# Designing a minibinder for EutN

The target is the ethanolamine utilization protein EutN from Verrucomicrobiota.

Target sequence: MLLCRVVGNAVATCAHPSLKGFTMLLCQKEDEQGVPADEPPFVAIDLFGAGMHQRVFVSTDGIGARGIVNDDHSPIRNYVQGALDD

Starting binder: GEEIRVDLYGPPSTKNIVDTLMQLSLIIFPEKAKELFIKEDEDDYYFYENEDENEEFYNFVENVVEKHAEPGKQPDLTKVMEDLIKALDEKINQ

Predicted structure:
């Protein structure tokens, strides 16, 4: 479970079939003080409609992500579990 | 068009752009990336979990990103991603 901030998004109509209808967010890991980690952003699917600069909790459980999209062969590894109101 | 839109907010470093587009190509077009950059002795899940260790893949994506570089401007990541898809297709057909 990672605390992240939404720093981008991607939408693709030509993506892998398992991802059809999902929005992809670009998530920047932050520490508990809200300082961005010295790591690149990563991709997570979004179930909650999180927006620019919103803080989110991201699961990196790839088995869980593939279960959400109902495809054991999906390339997805990460998904948004919840968003913070700020 | 129905293809792709990619936005990365703030001025990201070149490395962050490249890493982001590598991950997006694995998610959007996994079969193209697999055909080109997975080694014969690796399985699909190992490749997806370790893409950041693949220098050939990184350099391929970086080459495309650099073609869009303009001094003082962030590149249009949607156009970069469109060109990356074309570059993947061209390499597959070689």
């Amino acid at each position: 479970m990672l605390l992240c901030r939404v720093v981008g998004n991607a939408v693709a109509t030509c993506a892998h079939p398992s991802l059809k209808g999902f929005t992809m967010l670009l998530c920047q890991k932050e520490d508990e003080q809200g300082v961005p980690a010295d790591e690149p952003p990563f991709v997570a699917i979004d179930l909650f409609g999180a927006g620019m600069h919103q803080r989110v909790f991201v699961s990196t459980d790839g088995i869980g992500a593939r279960g959400i999209v109902n495809d054991d062969h999906s390339p997805i590894r990460n998904y948004v579990q919840g968003a913070l109101d700020d | 068009g129905e293809e792709i839109r990619v936005d990365l907010y703030g001025p990201p470093s070149t490395k962050n752009i490249v890493d982001t587009l590598m991950q997006l190509s694995l998610i959007i077009f996994p079969e193209k990336a697999k055909e080109l950059f997975i080694k014969e002795d690796e399985d699909d899940y190992y490749f997806y979990e370790n893409e950041d260790e693949n220098e050939e893949f990184y350099n391929f994506v970086e080459n495309v990103v650099e073609k869009h570089a303009e001094p003082g401007k962030q590149p249009d990541l949607t156009k970069v991603m469109e060109d990356l898809i074309k570059a993947l297709d061209e390499k597959i057909n070689q």

All structures and binding effects described here come from computational prediction, not from laboratory measurement.

## The first strand and the helix beside it

Binder L8, on the first strand, rests against target V7 and L26. Is the L8W variant worse at binding than the starting design?

Prediction: No, it is about equivalent. W8 keeps both partners and reaches target P41, so there seems to be room for a ring but little reward. The starting sequence remains the working design.

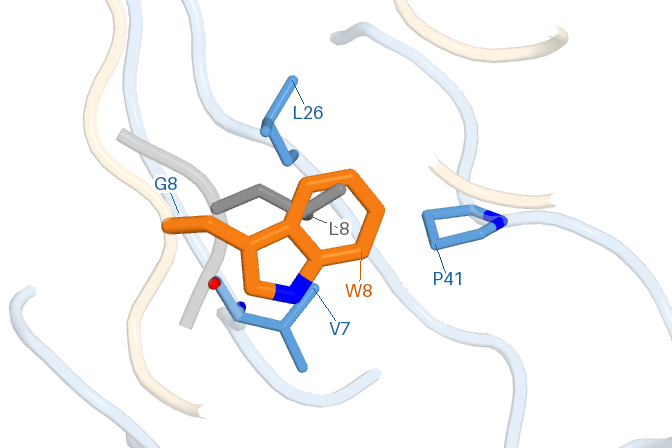
L8W near target V7, G8, L26 and P41, with the old side chain gray, the new one orange and target residues blue. In every panel, a dashed line is a polar contact in that particular model; only those that persist from model to model count as bonds in the text.

Binder I4 touches target A12 and C14, and binder loop residue F29 also meets C14. What does I4V+F29Y do to target engagement?

Prediction: Probably no real change, so the working design stays. V4 retains only target A12, and Y29 has no stable partner, suggesting that these contacts with C14 are dispensable.

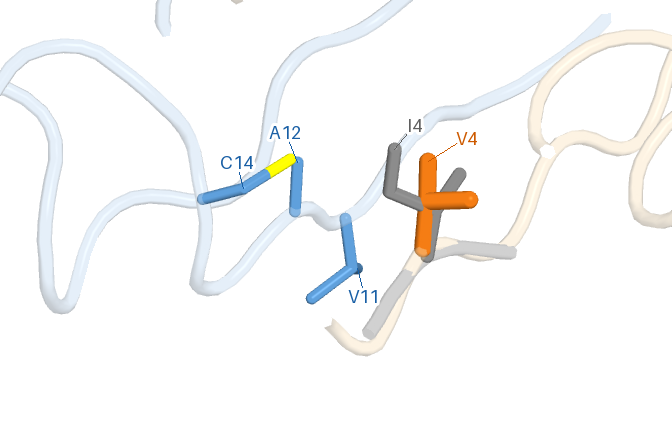
I4V beside target V11, A12 and C14.

Binder V6 grazes target N9 and A10. On the binder's first helix, Q23 lies against target F42 and hydrogen-bonds to the backbone of P41 and V43. Is binding better after V6L+Q23R, or not?

Prediction: It is worse, and the variant is set aside. No reliable bound arrangement emerges. Arginine may be unable to reproduce the glutamine amide's hydrogen bonds, though V6L could also contribute.

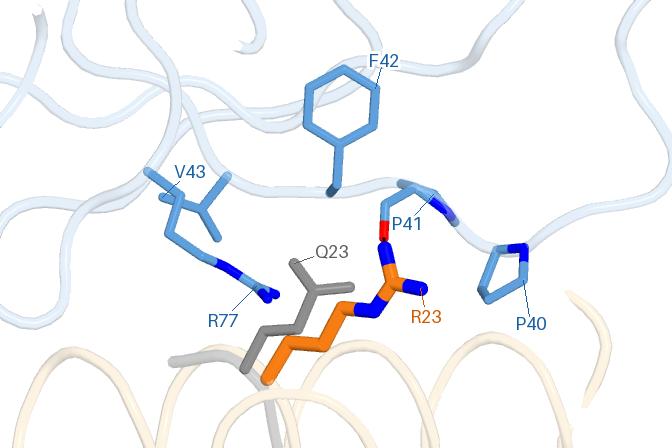
Q23R with target P40, P41, F42, V43 and R77.

Binder R5 pairs its backbone with target V11, helix residue L24 sits against target A10 and V43, and loop residue E49 brushes target R77. Judge R5K+L24D+E49P: does binding drop?

Prediction: Yes, steeply, and the working design is kept. The variant has no dependable placement. Burying aspartate's charge on a nonpolar patch is a plausible cause, but the mutations are not separated.

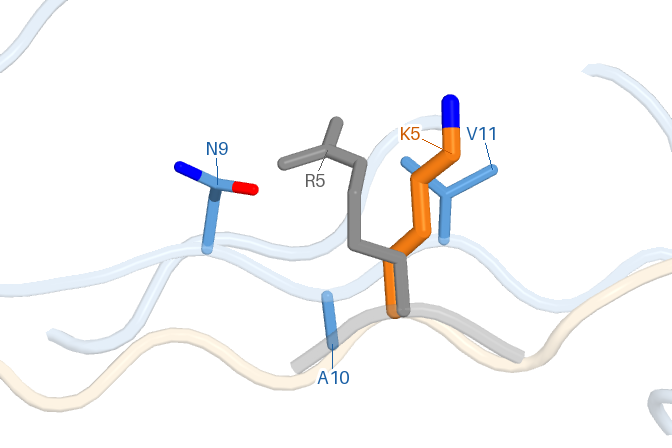
R5K near target N9, A10 and V11, with the variant overlaid on the earlier design's pose.

## The end of the first helix

Binder L8 contacts target V7 and L26, while I28, at the end of the binder's first helix, meets target A12, C14 and A15. Does L8I+I28L bind worse than the working design?

Prediction: No, it is comparable, and is not adopted. I8 keeps target L26, and L28 touches target A12 and M24. Nearby contacts shift, but both sites appear to accept another aliphatic shape.

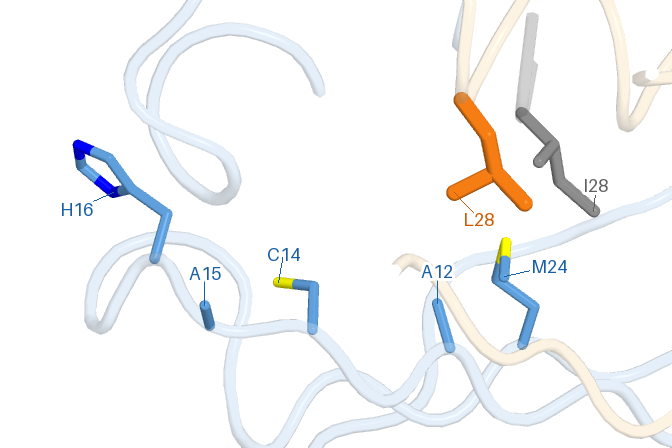
I28L among target A12, C14, A15, H16 and M24.

Binder helix residue I27 leans on target L19 and V43, and binder F29 on target C14. What consequence does I27L+F29Y have for engagement?

Prediction: Probably none to speak of, and neither mutation is kept. L27 adds target P75, I76 and a backbone hydrogen bond with target H16, while Y29 loses C14. The effects may cancel, or both may be small.

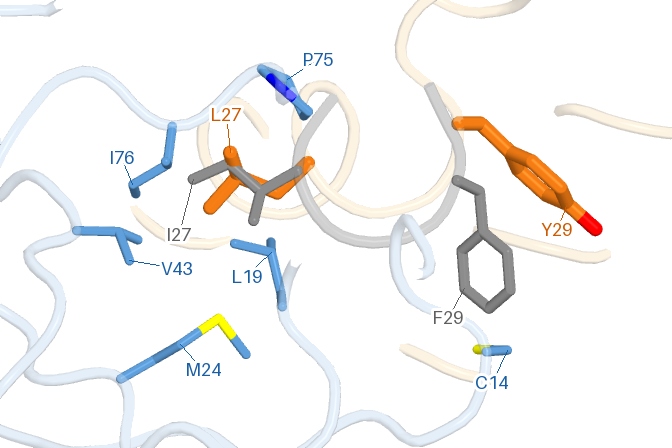
I27L+F29Y with target C14, L19, M24, V43, P75 and I76.

## Along the helix face

Binder N16, early in the first helix, lies against the target loop at P40 and P41. Is binding better after N16H, or not?

Prediction: Better, yes, and N16H joins the working design. The histidine keeps both prolines and reaches target E39. Its larger, polar ring may suit this acidic, proline-containing loop. The gain comes even though binder Y9 loses its packing with target V7 and its hydrogen bond to N9.

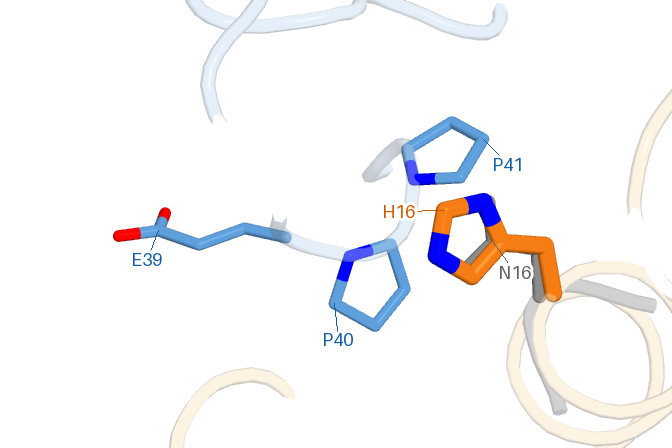
N16H against target E39, P40 and P41.

Binder L24 covers target A10 and V43, and binder loop residue Y45 now touches target R77. Judge L24H+Y45L: does binding fall?

Prediction: Yes, it falls sharply, so the variant is dropped. It finds no convincing position on the target. As with aspartate, a polar replacement for L24 probably suits the nonpolar patch poorly, although losing Y45 may matter too.

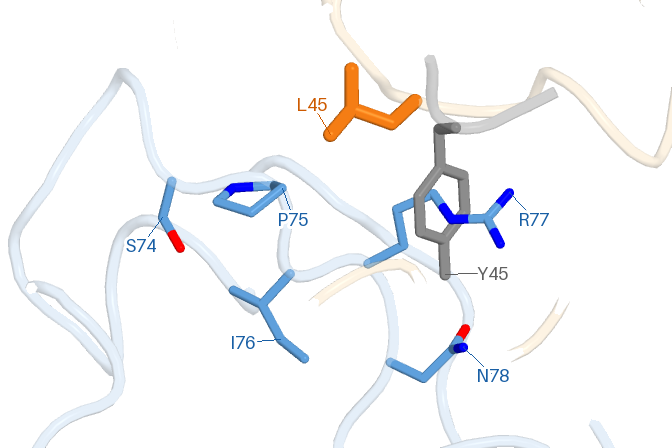
Y45L near target S74, P75, I76, R77 and N78.

Binder D7 pairs its backbone with target N9, I28 now contacts target A12, C14, A15 and M24, and P30, in the second helix, meets target P75. Is D7E+I28S+P30W worse at binding than the working design?

Prediction: Yes, it is worse, and is not carried forward. E7 adds a hydrogen bond to target N9 and W30 reaches target H16, but S28 only skims the surface. The lost hydrophobic packing likely outweighs those additions.

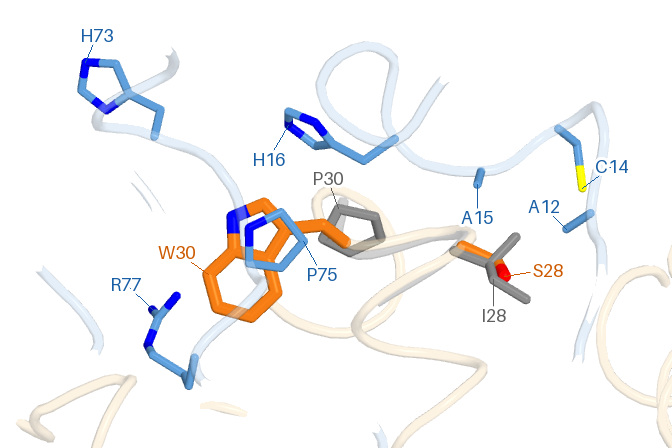
I28S+P30W with target A12, C14, A15, H16, H73, P75 and R77.

On the binder's first helix, D19 touches target P40, and I27 now touches only target V43. What follows for engagement from D19R+I27L?

Prediction: Probably much stronger engagement, and both mutations enter the working design. R19 stays on target P40. L27 nestles among target L19, M24, V43, P75 and I76, with a backbone hydrogen bond to target H16. Meanwhile, binder H16 reaches target D38, and binder T20 replaces Q23 in bonding to the backbone of target P41.

A positive charge plausibly suits the neighborhood of target D38 and E39 better than aspartate does. I27L brings no gain in the earlier pairing with F29Y, so its added contacts may not explain this result alone.

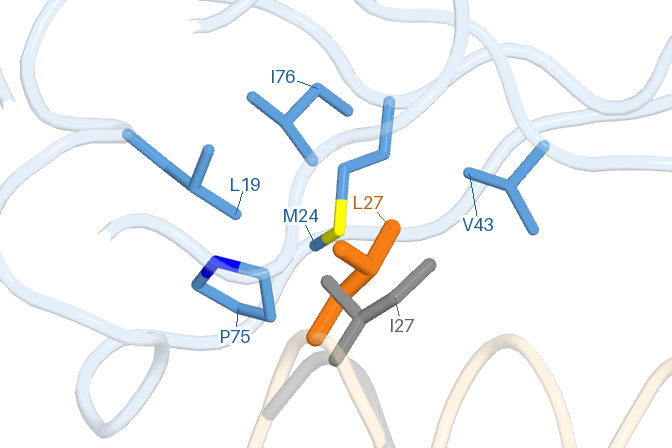
I27L among target L19, M24, V43, P75 and I76.

## The N-terminus and the middle of the helix

Binder E2, in the opening loop, makes only glancing contact with target T13. Is binding better after E2Y, or not?

Prediction: Not better; essentially unchanged, so E2 stays. Y2 settles against target C14, and binder I4 regains target A12, but extra packing at this edge seems to count for little.

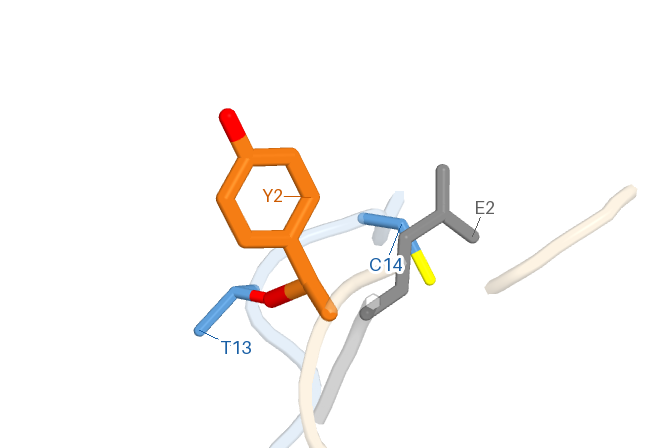
E2Y beside target T13 and C14.

Binder E3 hydrogen-bonds through its backbone to target T13, and binder L24 now contacts target A10, L26 and V43. Judge E3Q+L24D: does binding drop?

Prediction: Yes, it drops severely, and the working design stands. No trustworthy complex is modelled. Glutamine can make the same backbone bonds as glutamate, so the charge at position 24 is the likelier cause.

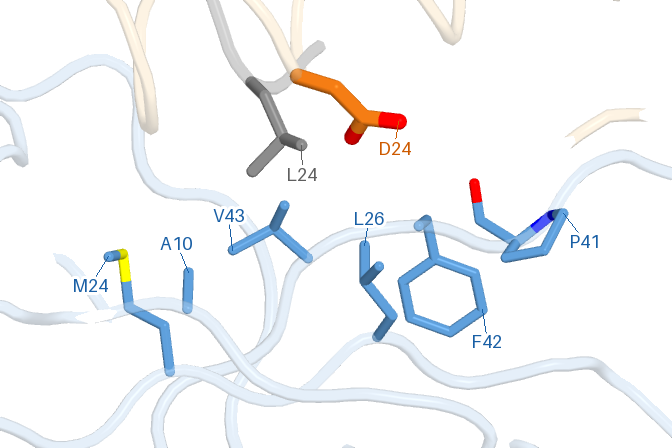
L24D with target A10, M24, L26, P41, F42 and V43.

Binder R19 rests on target P40, while binder T20 touches target L26 and hydrogen-bonds to the backbone of P41. Is R19D+T20V a worse binder than the working design?

Prediction: Yes, it is worse, so R19 and T20 remain. D19 still meets target P40, and V20 touches target L26 and P41 but lacks a hydroxyl for the hydrogen bond. Although binder Q23 regains its bond to P41, the missing hydroxyl, the negative charge near an acidic loop, or both may be costly.

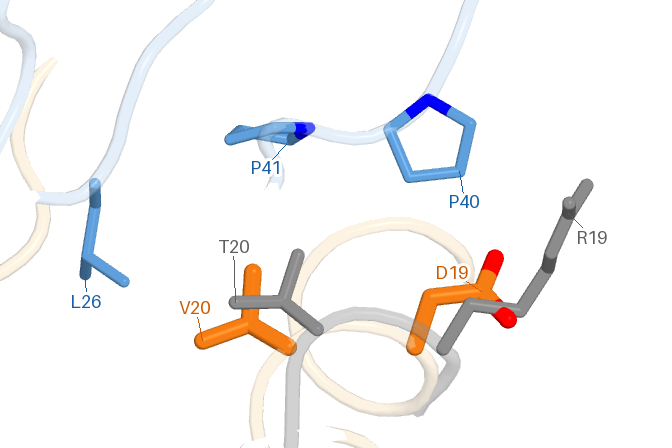
R19D+T20V near target L26, P40 and P41.

## The rim and the strand edge

Binder P12, in the loop after the first strand, and I85, in the fourth helix, have no consistent target partner. Binder L26 just brushes target P75. What does P12Y+L26V+I85R mean for engagement?

Prediction: Probably stronger engagement, and all three mutations join the working design. Y12 hydrogen-bonds to target Q28 and lies against P41, while binder V26 and R85 only graze target P75 and C14, respectively. Tyrosine's ring and hydroxyl offer the most visible explanation, but its contribution is not isolated.

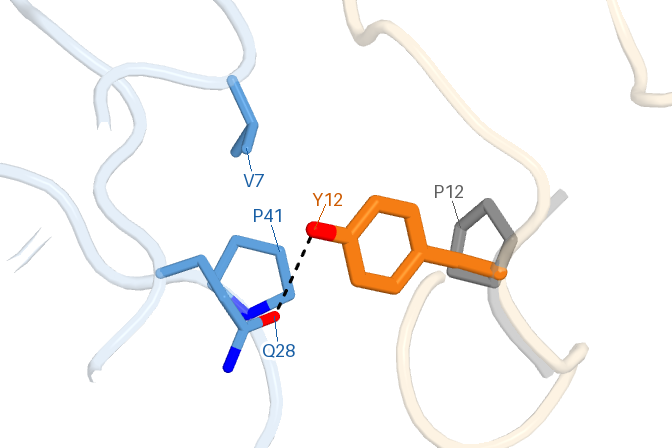
P12Y with target V7, Q28 and P41.

Binder E2 skims target T13, I4 touches target C14, and D7 pairs with the backbone of target N9. Is binding better after E2D+I4V+D7E, or not?

Prediction: Not better; about the same, and the working design is retained. D2 has no lasting contact and V4 only faint ones, while E7 preserves the backbone bond. The strand seems to depend more on main-chain pairing than on these side chains.

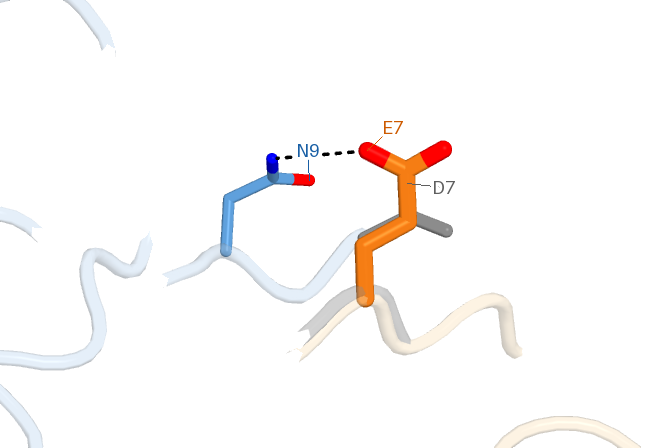
D7E beside target N9.

Binder V6 lightly touches target N9, A10 and L26, Y12 engages target Q28 and P41, and R19 meets target P40. Judge V6I+Y12G+R19K: does binding drop?

Prediction: No, it holds roughly steady, though the variant is not adopted. I6 presses on target A10, K19 keeps target P40 and the positive charge, and G12 loses the tyrosine's contacts. Either Y12 matters less than its contacts suggest, or the other mutations compensate.

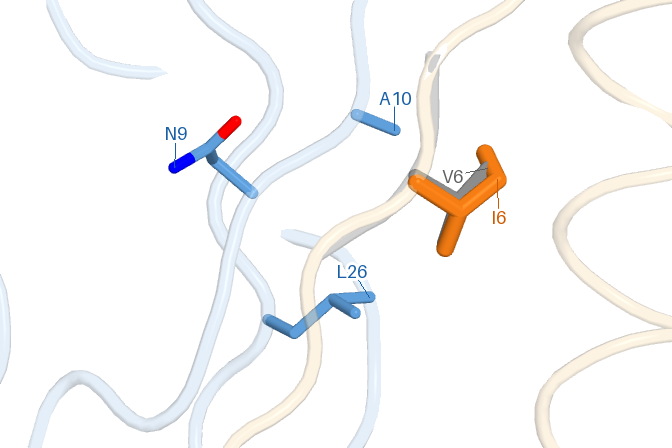
V6I near target N9, A10 and L26.

## The whole interface

The best design overall carries P12Y+N16H+D19R+L26V+I27L+I85R and is predicted to bind far better than the start.

Final sequence: GEEIRVDLYGPYSTKHIVRTLMQLSVLIFPEKAKELFIKEDEDDYYFYENEDENEEFYNFVENVVEKHAEPGKQPDLTKVMEDLRKALDEKINQ

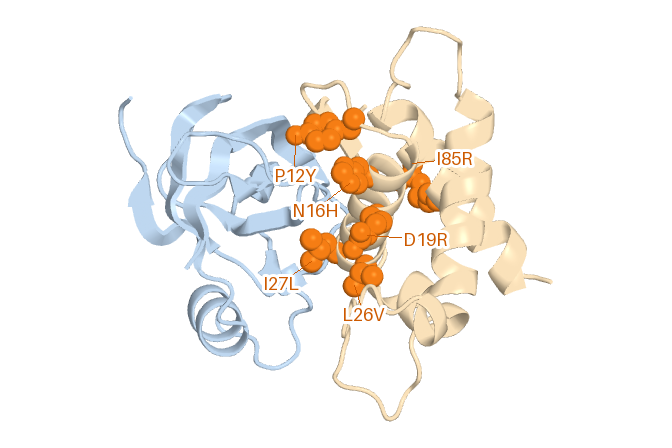
The final complex, with the target pale blue, the binder pale orange and side chains that differ from the start as orange spheres.

The predictions favor a binder whose backbone at positions 3, 5, 7 and 9 pairs with target T13, V11, N9 and V7. The side chains tried at binder positions 2, 4 and 8 make little difference.

On the first helix, they favor hydrophobic residues: L24 against target A10, L26 and V43, L27 between target L19 and I76, and isoleucine or leucine at 28. Binder T20 and Q23 supply polar groups for the target's backbone. Facing the target loop from D38 to P41, the preferred designs have histidine at 16 and arginine or lysine at 19, with tyrosine at 12 a possible but replaceable help.

The clearest thing to avoid is a charged or polar residue at binder position 24, since every variant with one is predicted to bind far worse. Serine at 28, arginine at 23 and aspartate at 19 paired with valine at 20 also look unfavorable, though each is judged only alongside other mutations.